Shaping a minibinder against ribosome-binding factor A

A binder for this site on ribosome-binding factor A from Polyangiaceae has to cover greasy side chains while accommodating the charges around them. The target offers aromatic rings on a sheet and aliphatic side chains along a helix, bordered by lysines, arginines and acidic residues. Both the structures and the shifts in binding described here are computed by a model, not measured.

The target sequence is: MSGAVKRSSRVSERLREELSALLRGLNDPRVVGALVTRVEMPDDLQSAKVFVRRELGPGDEKDRRDLIKGLQAASGKLRREAGQALGLRYSPELRFFYDDAQEAVTRVEELLQEIKRDESGKPS

The starting binder sequence is: GREELIARAKALIRIMIDSFDKPAVANQAHNEGDDVLMELGEKDLADEVYETVLNPESKESYKEGLAAVKAKVQ

In silico complex, binder last:
């Protein structure tokens, strides 16, 4: 382990904890059972990517979209309240994504490599 | 550099278009594409992708919306 932890990593974990608490206070039925699994922030802290899933397993595609829609509709409120709770001078913009299985990460990388190989095999 | 980011954004959007029937793959490509578009300073395009994927009226509107964004990545 290195001896240094980036400020963005520390802020990201605090934000994950605070958003987890705030999500439980939302009244939108689309976000029932939502869990924040992780938060990623760039070093400038101007935005935060917030990964979420359903507590009771993956729903169908519509259920997943409805979750993100509900969180997006609440994003202004969540952004302001989380920023206040953490004492942030400027609240980061929240960008929500469903937290899919590792297989999807691997598949996208494979597809990107296939596209690169096809393009690099062409004379330019 | 910027050219490499542009190519990556376009490839990720292509994967999203091609993966309509594979939601987890499309979602992951969207996640990665959002990072690239934001790094390019193209927040408006990133938001357009978001709107397209959250409100698809049909497979055709999904593909058309994403193709329109892809064409604008510069």
């Amino acid at each position: 382990m290195s001896g240094a932890v980036k400020r963005s990593s520390r802020v990201s974990e605090r934000l994950r904890e605070e958003l987890s608490a705030l999500l439980r206070g939302l009244n939108d039925p689309r976000v029932v059972g939502a869990l924040v699994t992780r938060v990623e922030m760039p070093d400038d802290l101007q935005s935060a990517k917030v990964f979420v899933r359903r507590e009771l397993g993956p729903g169908d595609e519509k259920d997943r979209r409805d979750l993100i829609k509900g969180l997006q509709a609440a994003s202004g409120k969540l952004r302001r309240e989380a920023g206040q709770a953490l004492g942030l001078r400027y609240s980061p913009e929240l960008r929500f994504f469903y937290d899919d299985a590792q297989e999807a990460v691997t598949r996208v990388e494979e597809l990107l490599q296939e596209i690169k190989r096809d393009e690099s095999g062409k004379p330019s | 550099g910027r050219e490499e980011l542009i190519a990556r954004a376009k490839a990720l959007i292509r994967i999203m278009i091609d993966s309509f029937d594979k939601p987890a793959v499309a979602n992951q490509a969207h996640n990665e594409g959002d990072d690239v578009l934001m790094e390019l300073g193209e927040k408006d395009l990133a938001d357009e992708v978001y709107e397209t994927v959250l409100n698809p009226e049909s497979k055709e509107s999904y593909k058309e919306g994403l193709a329109a964004v892809k064409a604008k990545v510069q």

Each round mutates the running best, initially this 74-residue helical binder, and is judged against it. Mutations are always in the binder and carry forward only when the variant comes out ahead.

Round 1 puts tyrosine in place of Ala46, a residue of the binder's third helix that just grazes target Arg95. The mutation is predicted to weaken binding greatly. No reliable bound arrangement emerges, perhaps because the ring needs more room than this position offers.

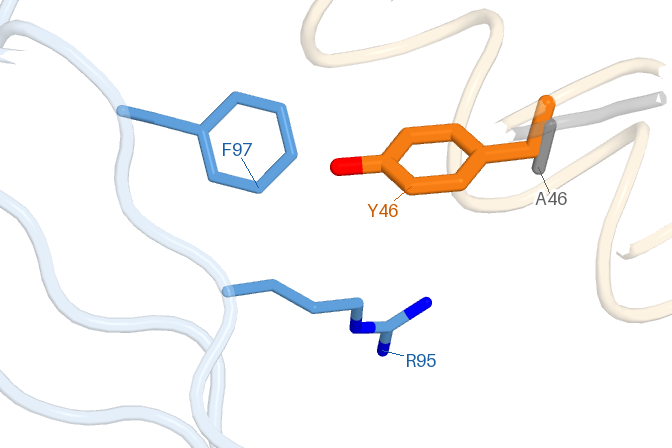
Tyrosine in place of Ala46 near target Arg95 and Phe97, with the old side chain gray, the new one orange and target residues blue. In every panel, a dashed line is a polar contact in that particular model; a bond that most other predictions lack is treated as absent in the text.

Round 2 tries isoleucine in place of Ala24, which rests against target Asp100 from the second helix. The variant is inferior by the score. Isoleucine meets the same aspartate and finds no new partner, so it may simply crowd a charged group with hydrocarbon.

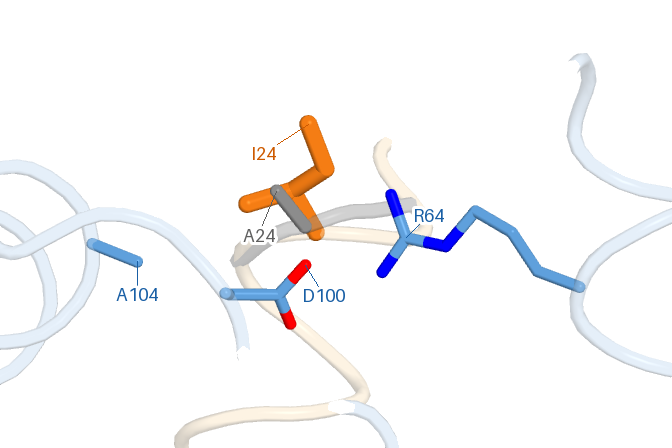
Isoleucine in place of Ala24, with target Arg64, Asp100 and Ala104.

Round 3 combines tyrosine in place of Lys43, tyrosine in place of Lys63 and glutamate in place of Ala67. Lys43, on the third helix, forms a salt bridge with target Glu93 but lies near positive target Arg95; the other two, on the fourth helix, have no lasting target contact. The set is predicted to diminish binding. None of the new side chains engages the target. The lost bridge may matter, although binder Asp34 gains one with target Lys49, and the mutations cannot be separated.

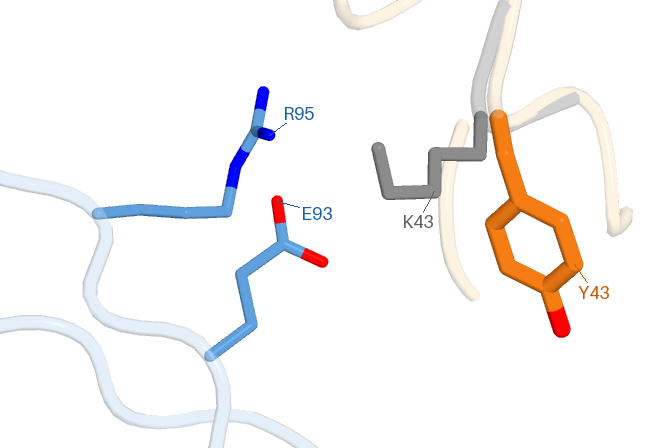
Tyrosine in place of Lys43, with target Glu93 and Arg95.

Round 4 puts leucine in place of Phe20, a loop residue with no regular partner on the target. Predicted binding is essentially unchanged, and phenylalanine stays. Leucine also lacks a partner, which probably explains the indifference.

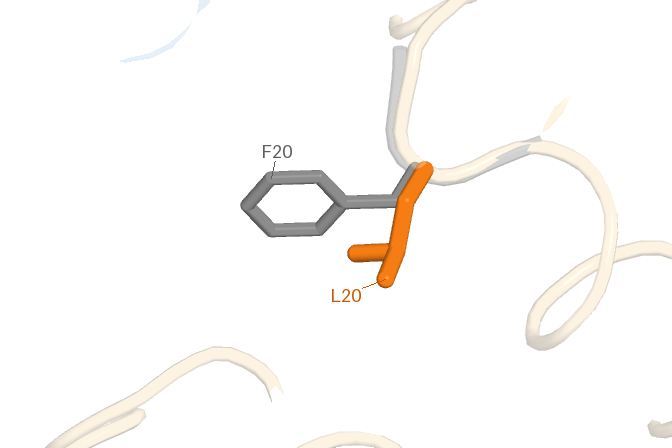
Leucine in place of Phe20, with no target residue near enough to draw.

Round 5 brings arginine in place of Leu12, valine in place of Pro23 and tyrosine in place of Ala46. Leu12, on the first helix, touches target Leu112; Pro23, on the second, meets target Glu61; and Ala46 grazes target Arg95. The variant is far inferior by the score. The model cannot place it with confidence. Tyr46 did this by itself, so little can be learned about its companions.

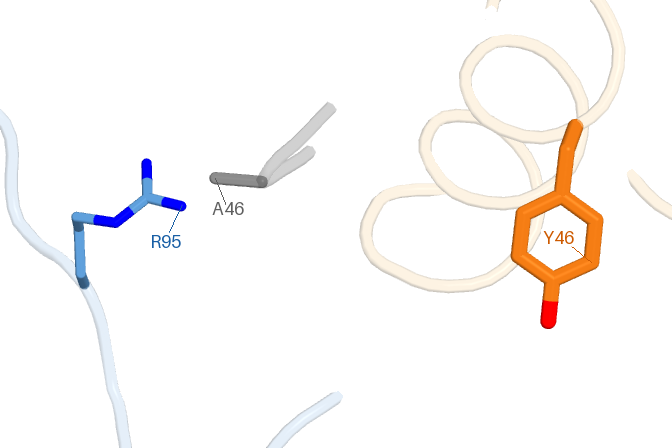
Tyrosine in place of Ala46 near target Arg95, with the variant overlaid on the earlier design's pose.

Round 6 uses valine in place of Phe20, leucine in place of Gln28 and glutamate in place of Ala46. Of the old residues, only Gln28, on the second helix, is closely engaged, lying against target Ala104, Val105 and Val108. The combination is predicted to weaken binding sharply. Leu28 trades target Val108 for Asp100, Val20 brushes target Glu61, and Glu46 holds no contact. Putting leucine against a carboxylate is a plausible cost, though any of the mutations could contribute.

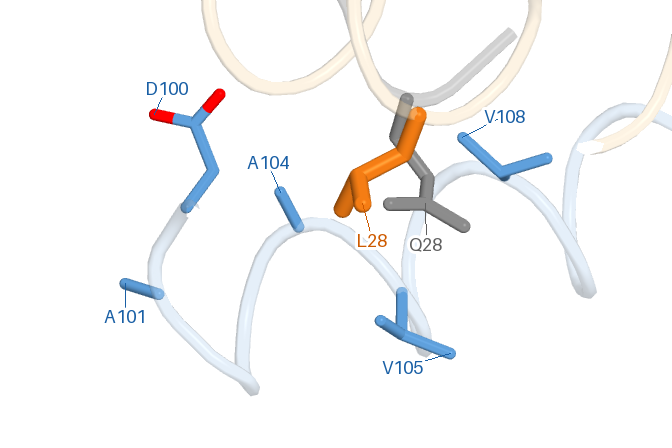
Leucine in place of Gln28, with target Asp100, Ala104, Val105 and Val108.

Round 7 tries histidine in place of Asp34, a second-helix residue that forms a salt bridge with target Arg95 and touches target Phe97. This is predicted to strengthen binding, and the variant becomes the running best. His34 keeps the Phe97 contact without the bridge. Binder Asn31 shifts its hydrogen bonding from target Lys49 to the backbone of target Tyr98, binder Tyr50 settles against target Arg95, and binder Lys43 loses its bridge to target Glu93. A largely neutral ring may suit this aromatic patch better than a carboxylate does.

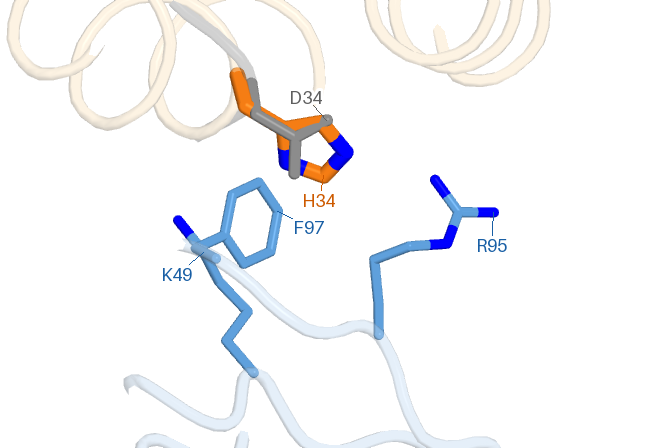
Histidine in place of Asp34, with target Lys49, Arg95 and Phe97.

Round 8 puts serine in place of Tyr50. From the third helix, this tyrosine lies against target Gln72, Arg95 and Phe97, and hydrogen bonds to Gln72 and the backbone of target Phe96. The mutation is predicted to diminish binding severely. Serine retains none of these contacts, and binder Leu54 loses its packing against target Lys69. A hydroxyl apparently achieves little here without the ring's reach and surface.

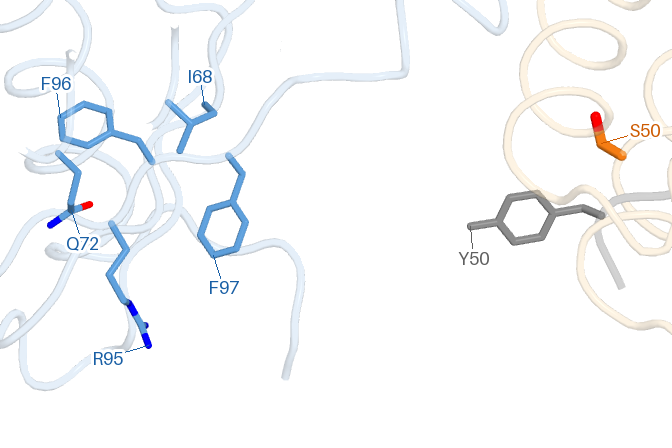
Serine in place of Tyr50, with target Gln72, Arg95, Phe96 and Phe97.

Round 9 introduces tryptophan in place of Ala29, which skims target Val108 from the second helix. By the score, the result is far inferior. No dependable complex is predicted, suggesting that the large ring does not fit.

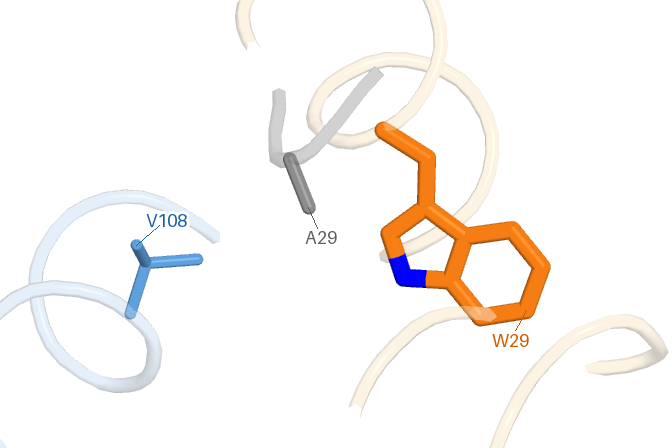
Tryptophan in place of Ala29, with target Val108.

Round 10 combines glutamine in place of Leu12, glutamine in place of Arg14 and aspartate in place of Tyr50. The first two touch target Leu112 and Ile115, respectively, from the first helix, while Tyr50 spans target Gln72 and the sheet. Together they are predicted to weaken binding greatly. The binder's placement becomes uncertain, plausibly because two separate patches lose packing at once.

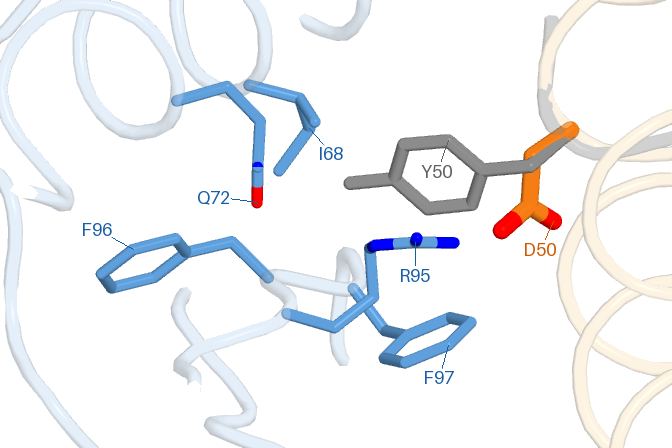
Aspartate in place of Tyr50, overlaid on the earlier design's pose, with target Gln72, Arg95, Phe96 and Phe97.

Round 11 alters the second helix with phenylalanine in place of Ala24, arginine in place of Glu32 and threonine in place of Asp35. Ala24 touches target Asp100, Glu32 brushes target Val105, Val108 and Leu112, and Asp35 pairs with target Lys49 near target Glu40. This variant is far inferior by the score. It yields no trustworthy contacts to interpret, though added bulk at position 24 was already unfavorable alone.

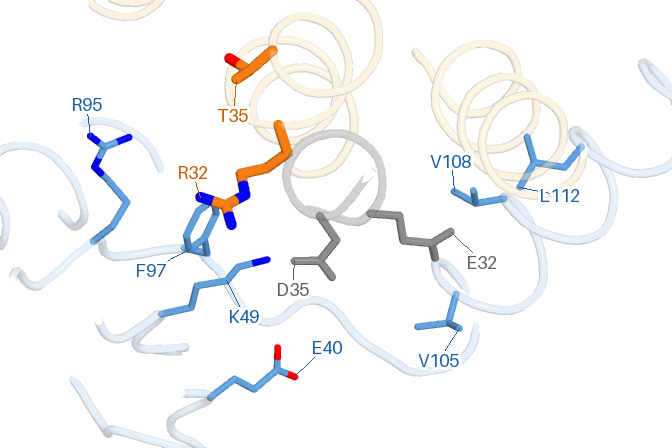
Arginine in place of Glu32 and threonine in place of Asp35, overlaid on the earlier design's pose, with target Glu40, Lys49, Val105, Val108 and Leu112.

Round 12 tests asparagine in place of Leu12, the partner of target Leu112. The mutation is predicted to diminish binding steeply. Asparagine only skims target Val108 and Leu112, and a polar amide is probably a poor cover for these oily side chains.

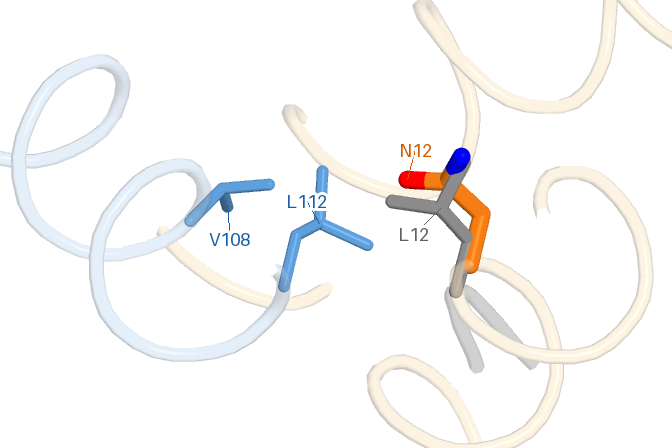
Asparagine in place of Leu12, with target Val108 and Leu112.

Round 13 tests tryptophan in place of Leu12, again opposite target Leu112. It is predicted to weaken binding greatly. Tryptophan does press against target Val108 and Leu112, so the contacts alone do not explain the loss. Taken with asparagine, it suggests that leucine's size and shape matter as well as its hydrophobicity.

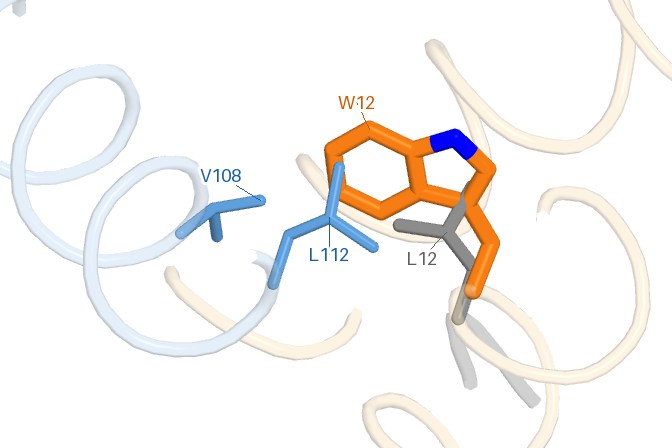
Tryptophan in place of Leu12, with target Val108 and Leu112.

Round 14 puts isoleucine in place of Lys63, on the fourth helix and clear of the target. The mutation is predicted to boost binding and joins His34 in the running best. Isoleucine is also clear of the target, so contacts offer no explanation. An effect on the binder's own fold is possible.

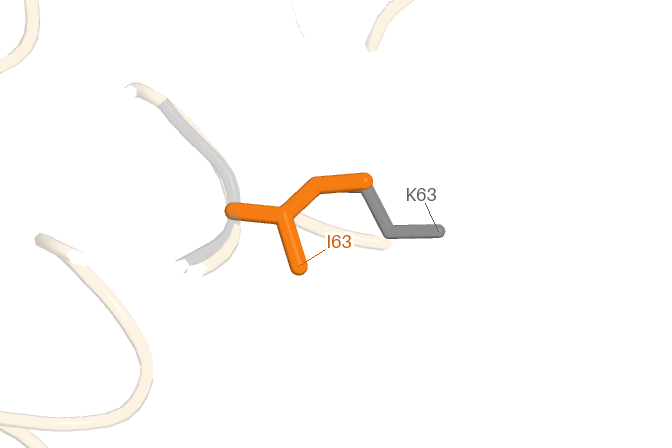
Isoleucine in place of Lys63, with no target residue near enough to draw.

Round 15 tries tyrosine in place of Pro56, a loop residue resting on target Arg65. The variant is inferior by the score. Tyr56 keeps that contact and adds a hydrogen bond from its backbone to Arg65. Among other shifts, however, binder Asn31 loses its bond to target Tyr98, and binder Asn55 its bond to target Lys69. These losses may outweigh the gains in this setting.

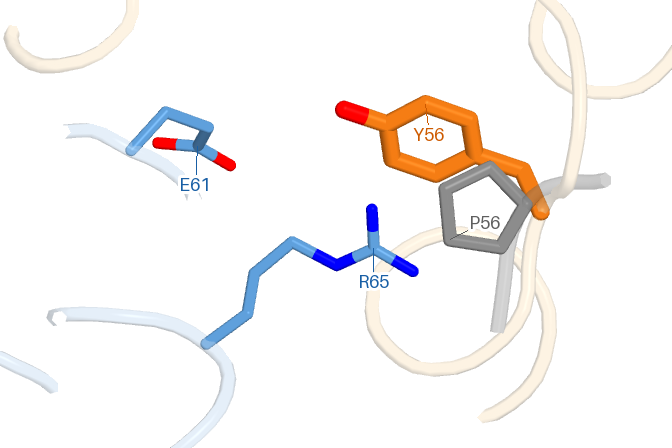
Tyrosine in place of Pro56, with target Glu61 and Arg65.

Round 16 combines aspartate in place of Lys22, serine in place of Asp35 and tyrosine in place of Pro56. Lys22 sits in a loop near positive target Arg107, Asp35 bridges to target Lys49 beside negative target Glu40, and Pro56 rests on target Arg65. The set is predicted to strengthen binding, and all three are kept. Asp22 has no lasting contact, Ser35 hydrogen bonds to Lys49, and Tyr56 touches and hydrogen bonds to both target Glu61 and Arg65. Since Tyr56 alone was unfavorable, one or both companions make the difference, perhaps by relieving repulsion between like charges.

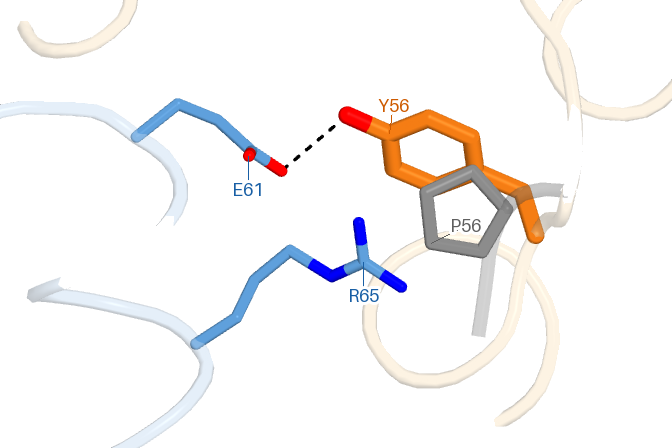
Tyrosine in place of Pro56 in the combined variant, with target Glu61 and Arg65.

The best design overall carries Asp22, His34, Ser35, Tyr56 and Ile63. It is far superior to the start by the score, and its interface is predicted with confidence.

Its sequence is: GREELIARAKALIRIMIDSFDDPAVANQAHNEGHSVLMELGEKDLADEVYETVLNYESKESYIEGLAAVKAKVQ

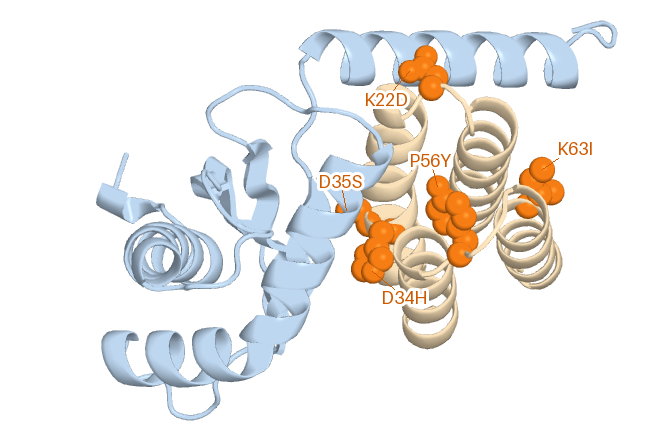
The whole final complex, with the target pale blue, the binder pale orange and side chains that differ from the start as orange spheres.

The predictions favor a binder that covers both of the target's hydrophobic patches. Against target Leu111, Leu112 and Ile115, that means aliphatic side chains at binder positions 12 and 15, with leucine preferred at 12 over the alternatives tried, while binder Gln28 covers the same helix farther along. Around target Phe97, they favor rings at binder Tyr50 and His34, accompanied by hydrogen bonds from binder Asn27, Asn31 and Tyr50 to the target's backbone.

At the charged rim, the model favors binder Asp22, Ser35 and Tyr56 as a set, which removes like-charge pairings, and away from the interface it prefers Ile63. It disfavors bulk at binder Ala24, Ala29 and Ala46, a polar or oversized residue at position 12, and a short side chain at position 50.